# Editing a minibinder against a DUF4178 domain

The target is a DUF4178 domain-containing protein from Micromonosporaceae. Its binding site spans several strands and nearby loops, mixing hydrophobic and charged side chains.

Target sequence: MTAAHALGSAFLIDGRRWTVQARLDAVSTTQRWSEYLMAGDGQYTWLAVELLPTGAQTAQWQRCDARELGFDPAAPGIGGVPLREVERDSARYTVVGDLAGQLGADREGVLHFVDYVGDGIRAATEWFSEDGPVWLGYRREHHDPAAITPL

Starting binder, 80 residues: MFDEYKDRDGPEIYVLVMNEDGEIVESFEVEDYDDAEDEAEDLAEELEDADDDDEYTIVIFLHFKEDGDNFYLRVPYEPR

Co-folded model of the target and the binder:
């Protein structure tokens, strides 16, 4: 059973309190996931919840406009680590809550994505329109995983 | 179907039945790629025979677990 977290739900992430300000739910041909805009102490962060055969997996992701990191889809990489494309597709999505300009998405529509892997890194690009920004999301596999605890 | 992945160390392999909302309604762990294709074919026949108006997707899910290569692949099985 995949749990959806309600707006205003709280999480402890690395000892800091964050609350769900917005939720984007997406369904593609092969996967379902949610993206949560978390607010805390005047800052934002992102959680993603992926549906896996073994249950839901929650992880914190960094996200920025891909142009801010000079991301090149013809030679993808982050911080000198090359990335390999492993999937690309489209997904239907809906949004509840206030994205606060942190993502150029309407309340519903079709998003497009490319998933990447690299040495110790997972990444994805997402975009909501042909002329809008391409959002780069990424996370590192670390020996000190962030504690993410629903409250 | 999986030719580009056959040289990698064996992933954990699942065959999934997903509904239109993206929920996993059935999940079967299998031993290898041949078993995955056989299970997917059986499920596709079962779904076709069920005379059900609901739409389902059969997905072969691969989880590669190697140092530096921990990732997931999702391959839709095209029935018929």
């Amino acid at each position: 059973m995949t749990a959806a977290h309600a707006l205003g739900s709280a999480f402890l992430i690395d000892g800091r309190r964050w609350t769900v300000q917005a939720r984007l739910d997406a369904v593609s041909t092969t996967q379902r996931w949610s993206e949560y805009l978390m607010a805390g102490d005047g800052q934002y962060t992102w959680l993603a919840v992926e549906l896996l055969p073994t249950g839901a997996q929650t992880a914190q992701w960094q996200r920025c406009d891909a142009r801010e990191l000079g991301f090149d889809p013809a030679a993808p990489g982050i911080g000198g680590v090359p990335l390999r494309e492993v999937e690309r597709d489209s997904a239907r999505y809906t949004v509840v809550g206030d994205l606060a300009g942190q993502l150029g998405a309407d309340r519903e529509g079709v998003l497009h994505f490319v998933d990447y892997v690299g040495d110790g890194i997972r990444a994805a690009t997402e975009w909501f329109s042909e002329d809008g920004p391409v959002w780069l999301g990424y996370r590192r596999e670390h020996h000190d995983p962030a504690a993410i605890t629903p409250l | 179907m999986f030719d580009e992945y056959k040289d990698r160390d064996g992933p954990e392999i699942y065959v999934l039945v997903m509904n239109e909302d993206g929920e996993i309604v059935e999940s079967f762990e299998v031993e290898d790629y041949d078993d995955a294709e056989d299970e997917a074919e059986d499920l596709a026949e079962e779904l076709e025979d069920a005379d059900d108006d609901d739409e389902y997707t059969i997905v072969i899910f691969l989880h590669f677990k190697e140092d530096g290569d921990n990732f997931y692949l999702r391959v839709p099985y095209e029935p018929r």

All structures and outcomes here come from computation, and none from experiment. Each step edits the baseline, the best design so far, and is compared with it. Edited residues always belong to the binder.

## Around target T30, L52 and P53

Step 1 combines I24E and Y72A, and the modelled interface deteriorates sharply. In the baseline, loop residue I24 rests on target L51, while Y72 in strand 4 meets target L52 and R122 and hydrogen bonds to Q57. The variant has no reliable pose, so the explanation is an inference: a charge suits leucine poorly, and alanine cannot replace a ring.

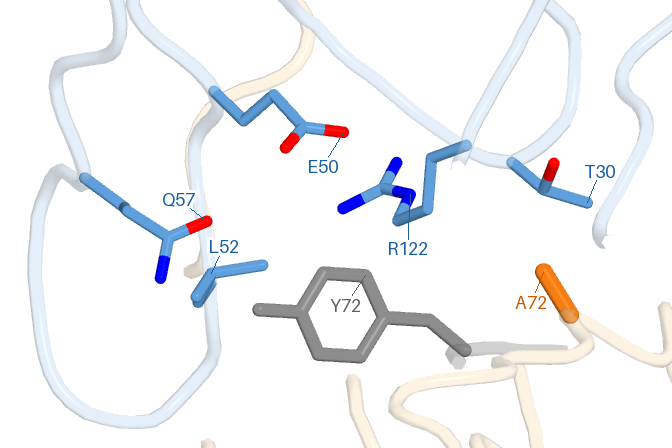
Y72A near target L52, Q57 and R122, overlaid on the earlier pose, with the old side chain gray, the new one orange and target residues blue. Here and below, any dashes link polar atoms that lie close in one sampled model; the text goes by what most predictions agree on, which may be fewer bonds.

Step 2, M18A with I24N, is predicted to weaken binding greatly. M18 in strand 1 ordinarily lies against target T30 and Q31. Shortening it while making position 24 polar plausibly removes too much nonpolar surface, though the variant's placement is uncertain.

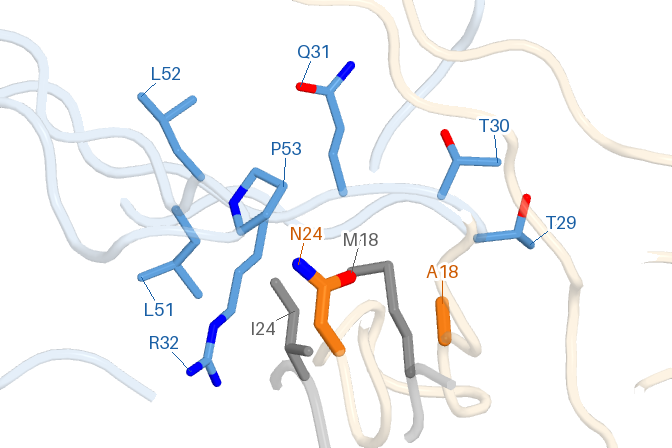
M18A and I24N near target T30, Q31 and L51.

With D21N and R74V in step 3, the modelled interface again deteriorates severely, leaving no dependable pose. Loop residue D21 had a backbone hydrogen bond with target R32. R74 in strand 4 lay along target T30 and Q31 and formed salt bridges with E50 and E87, which valine cannot make.

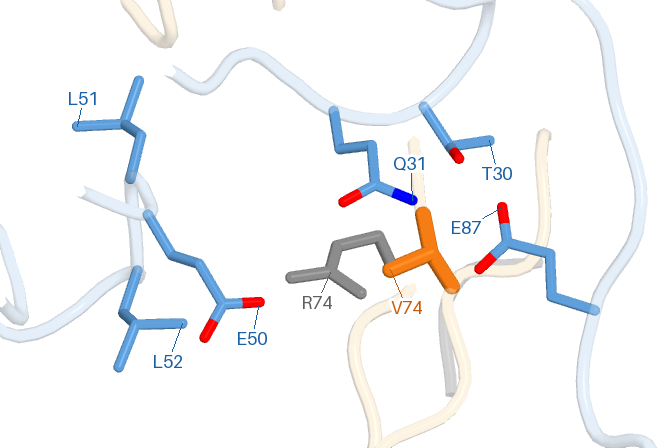
R74V near target T30, Q31, E50 and E87, overlaid on the earlier pose.

Step 4 makes L16F and M18E in strand 1, and predicted binding falls steeply. No clear pose emerges. Phenylalanine may crowd target P53, which L16 touched, or glutamate may fit poorly against target T30 and Q31.

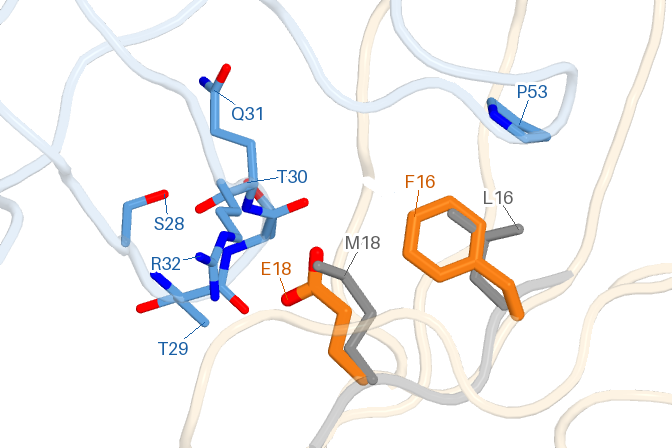
L16F and M18E near target T30, Q31 and P53, overlaid on the earlier pose.

Step 5 tries M18I and F61L, which are predicted to weaken binding. I18 keeps target T30 but loses Q31, and L61 in strand 3 keeps target P53 but loses L52. Neighbouring contacts also rearrange, with gains and losses. Both replacements are hydrophobic, so reach and shape may matter too.

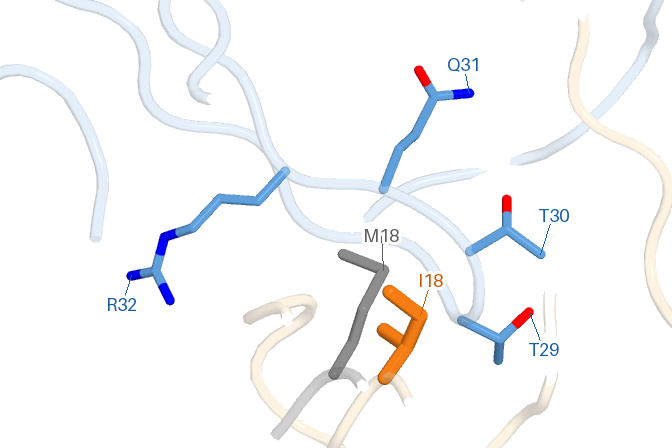
M18I near target T30 and Q31.

## The binder's fourth strand and its neighbours

In step 6, F61I and N70Y make the modelled interface much worse, with no trustworthy pose. The ring that covered target L52 and P53 is gone, while a bulky one replaces N70, which only grazed target R122. Either edit could be responsible.

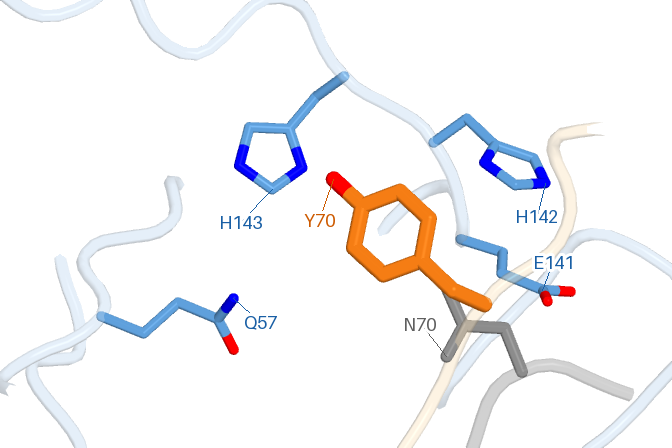
N70Y near target Q57, E141, H142 and H143.

Step 7 pairs R74I with P76M and is predicted to weaken binding drastically. The variant cannot be placed reliably. Isoleucine lacks the charge that paired with target E50 and E87, and methionine replaces a rigid proline that sat against target T30.

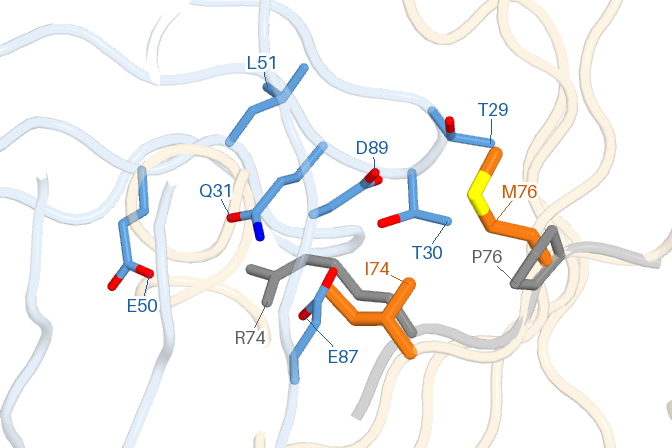
R74I and P76M near target T30, E50 and E87, overlaid on the earlier pose.

Y72L and R74S follow in step 8, and the modelled interface deteriorates markedly. Its geometry is again uncertain, but leucine cannot keep tyrosine's hydrogen bond to target Q57, and serine has neither arginine's reach nor its charge.

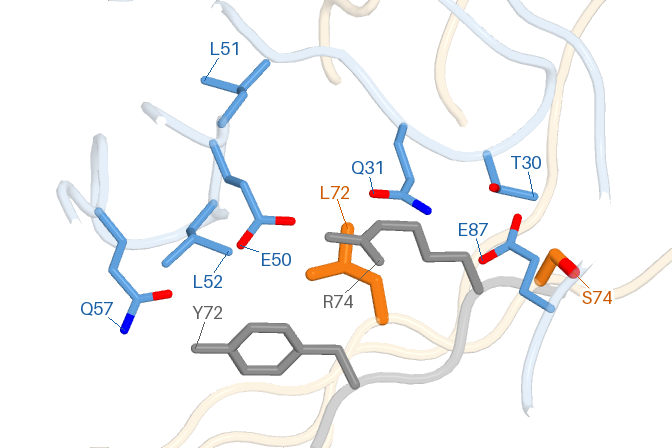
Y72L and R74S near target E50, L52, Q57 and E87.

## The loop near target Q31 and the patch around V117

Step 9 introduces M1D and G22M, which are predicted to strengthen binding. G22 only skirted the target, whereas M22 settles against target V27, T30 and Q31, apparently displacing binder M18 from the latter two. Binder Y5 and N70 gain hydrogen bonds to target R84 and E141, respectively, while binder E20 loses its bond to target R92. Position 1 has no steady contact either way, so methionine filling space is the likelier cause, though it is not tested alone. Both edits enter the baseline.

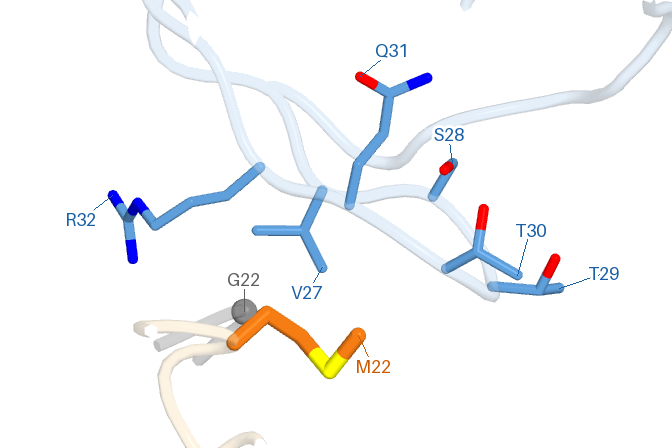
G22M near target V27, T30 and Q31.

Step 10, M22A with F61M, brings a large drop in predicted binding. A22 only brushes the surface methionine covered, and M61 holds target P53 without L52. Binder I24, D69 and N70 also lose contacts, suggesting a broader loosening.

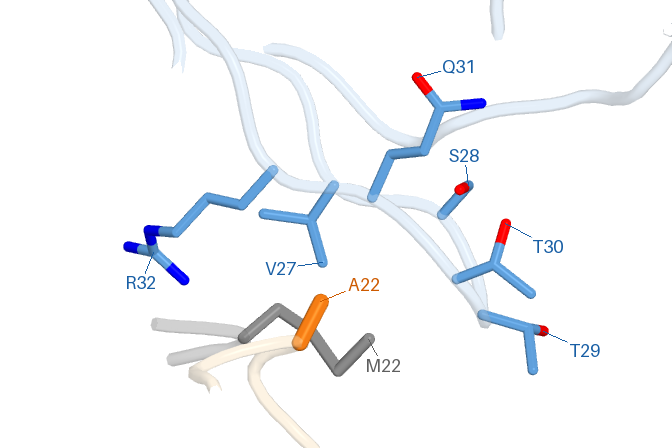
M22A near target V27, T30 and Q31.

After I24L and F71L in step 11, the modelled interface deteriorates. I24 lay against target L51 and L52, but L24 makes only glancing contact. In strand 4, L71 retains target V117 but loses V86. Binder D69 also gives up its salt bridge with target R84 and approaches the like-charged target D119.

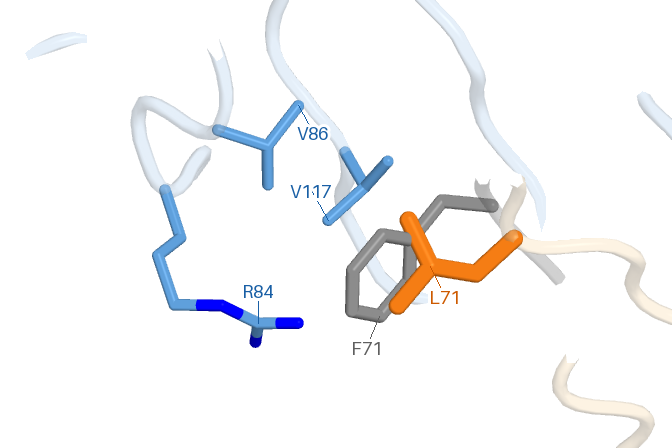
F71L near target R84, V86 and V117.

Step 12 makes D69V and P76K, and the modelled interface improves. V69 in strand 4 nestles among target V117, G120, I121, R122 and E141, while binder E66 takes over the salt bridge with target R84. K76 has less contact with target T30 than proline did. The gain therefore plausibly comes from burying valine while preserving a charge pair. Both edits are carried forward.

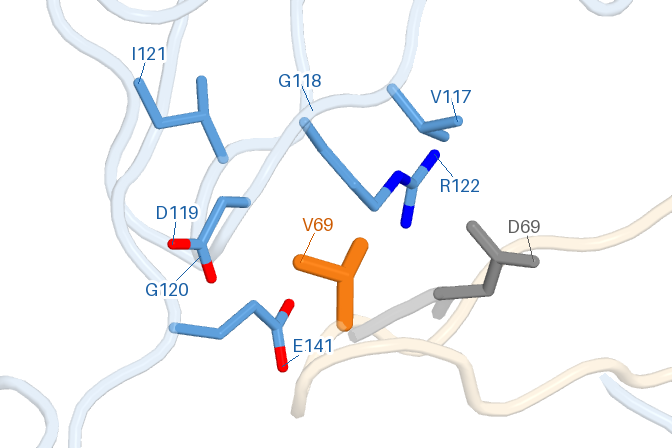
D69V near target V117, G120, I121, R122 and E141, with the old binder overlaid on the new pose.

Step 13 applies D1M and M22G, restoring the original residues, and is predicted to weaken binding substantially. Glycine gives up the close fit against target V27, T30, Q31 and R32, and binder M18's return to T30 and Q31 apparently cannot compensate. D1 only grazed target V86, so position 22 again looks the more influential.

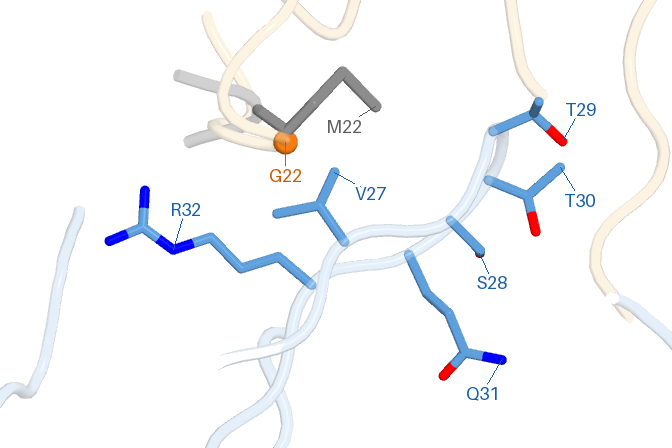
M22G near target V27, T30, Q31 and R32.

## Beside target P53, V86 and E87

Step 14 tests Y14R and R74H, and predicted binding weakens. R14 in strand 1 still meets target P53. By now, baseline R74 hydrogen bonds to target Q31 instead of forming its original salt bridges. H74 keeps that bond and adds bonds to target E87, although binder M22 loses Q31. The contacts do not readily explain the decline.

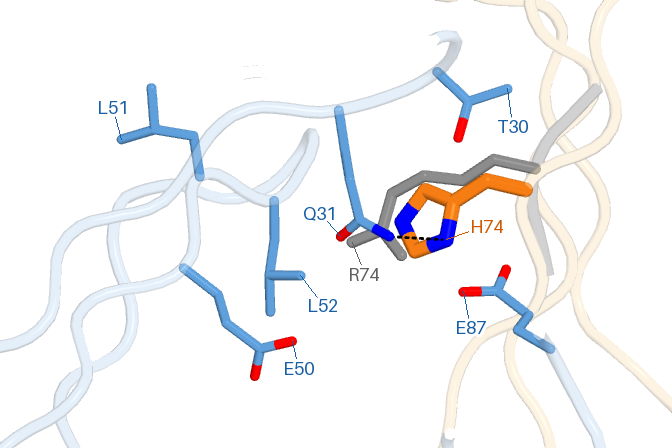
R74H near target T30, Q31 and E87.

With S27V and R74N in step 15, the modelled interface deteriorates. Binder V27 in strand 2 sits against target P53, which serine scarcely reached. However, the shorter N74 loses target Q31, as does binder M22, and binder Y72 loses target R122. These losses may outweigh the gain.

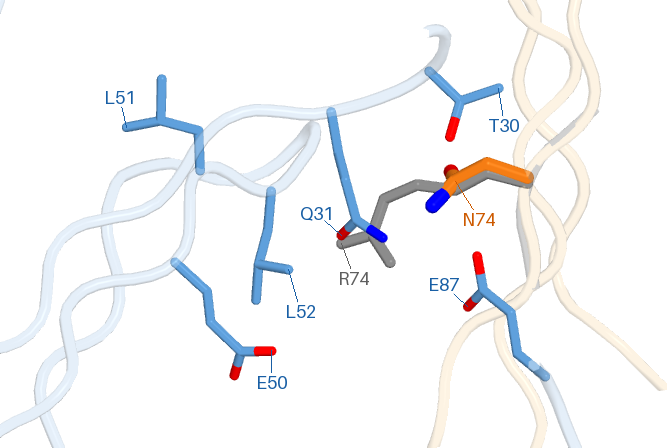
R74N near target T30 and Q31.

Step 16 pairs S27V with V75K and is predicted to strengthen binding. Binder V27 again offers a nonpolar surface to target P53, while position 75 in strand 4 remains only lightly in touch with target T30. This points toward valine's new contact, and toward R74N as the liability in step 15, although S27V is never tested alone. Both edits join the baseline.

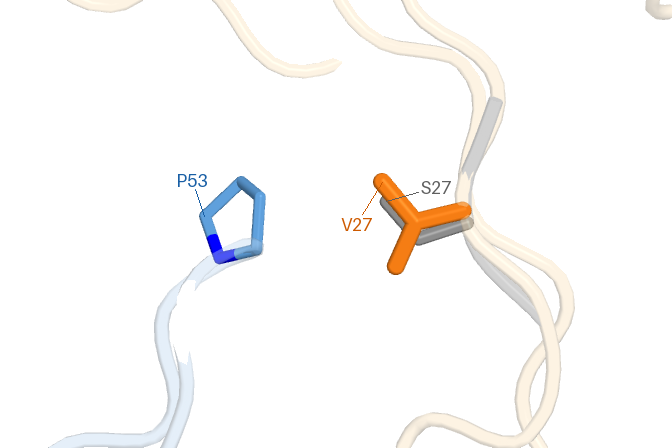
S27V beside target P53.

Step 17, D1A with L73F, is predicted to weaken binding. F73 in strand 4 presses more closely on target V86 than leucine did, but A1 loses the backbone-to-backbone hydrogen bond that D1 now makes with V86. Alanine has the same backbone groups, so the loss may reflect a shifted terminus.

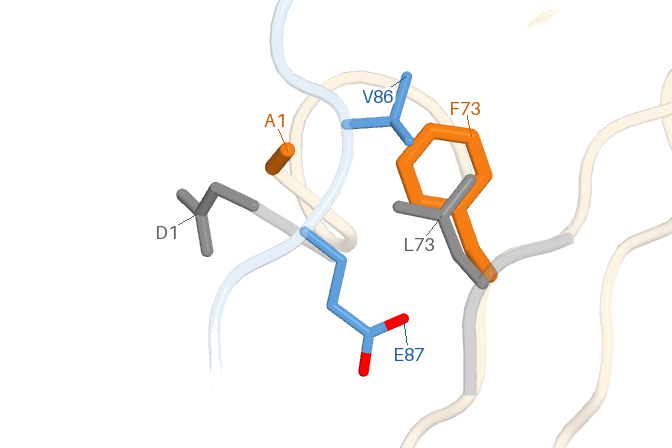
D1A and L73F near target V86 and E87.

## What this target wants

The best design overall comes from step 16 and carries M1D, G22M, S27V, D69V, V75K and P76K. Its modelled interface is confidently placed and far better than the starting one.

Final binder: DFDEYKDRDGPEIYVLVMNEDMEIVEVFEVEDYDDAEDEAEDLAEELEDADDDDEYTIVIFLHFKEDGVNFYLRKKYEPR

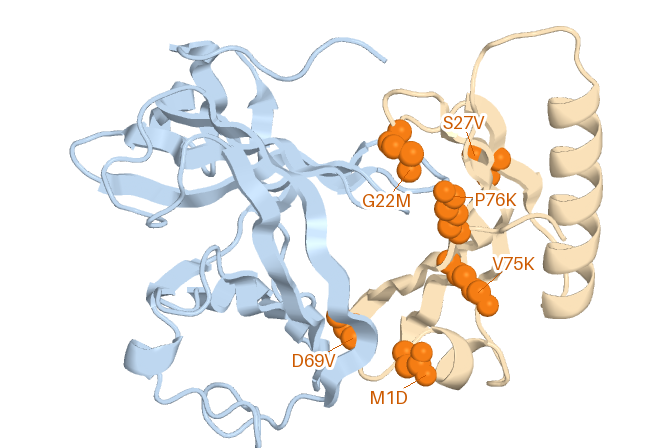
The final complex, with the target pale blue, the binder pale orange and side chains that differ from the start as orange spheres.

The predictions favor well-fitted hydrophobic side chains across the site. Binder M22 supplies length against target V27 and T30 to R32, and binder I24 covers target L51 and L52. Binder Y14, L16, V27 and F61 gather around target P53. In strand 4, compact V69 and aromatic F71 cover the patch around target V117, while Y72 meets target L52 and R122.

Polar contacts complete the modelled interface. Acidic binder E66 and D67 pair with target R84, and binder N70 hydrogen bonds to target E141. Position 74 appears to prefer a long arginine, bonding to target Q31 and, through the backbone, to E87.

The predictions argue against shrinking M22, replacing I24 or R74, or removing the rings at 61, 71 and 72, even with other hydrophobic residues. Because every step changes two residues, these preferences remain inferences from paired edits.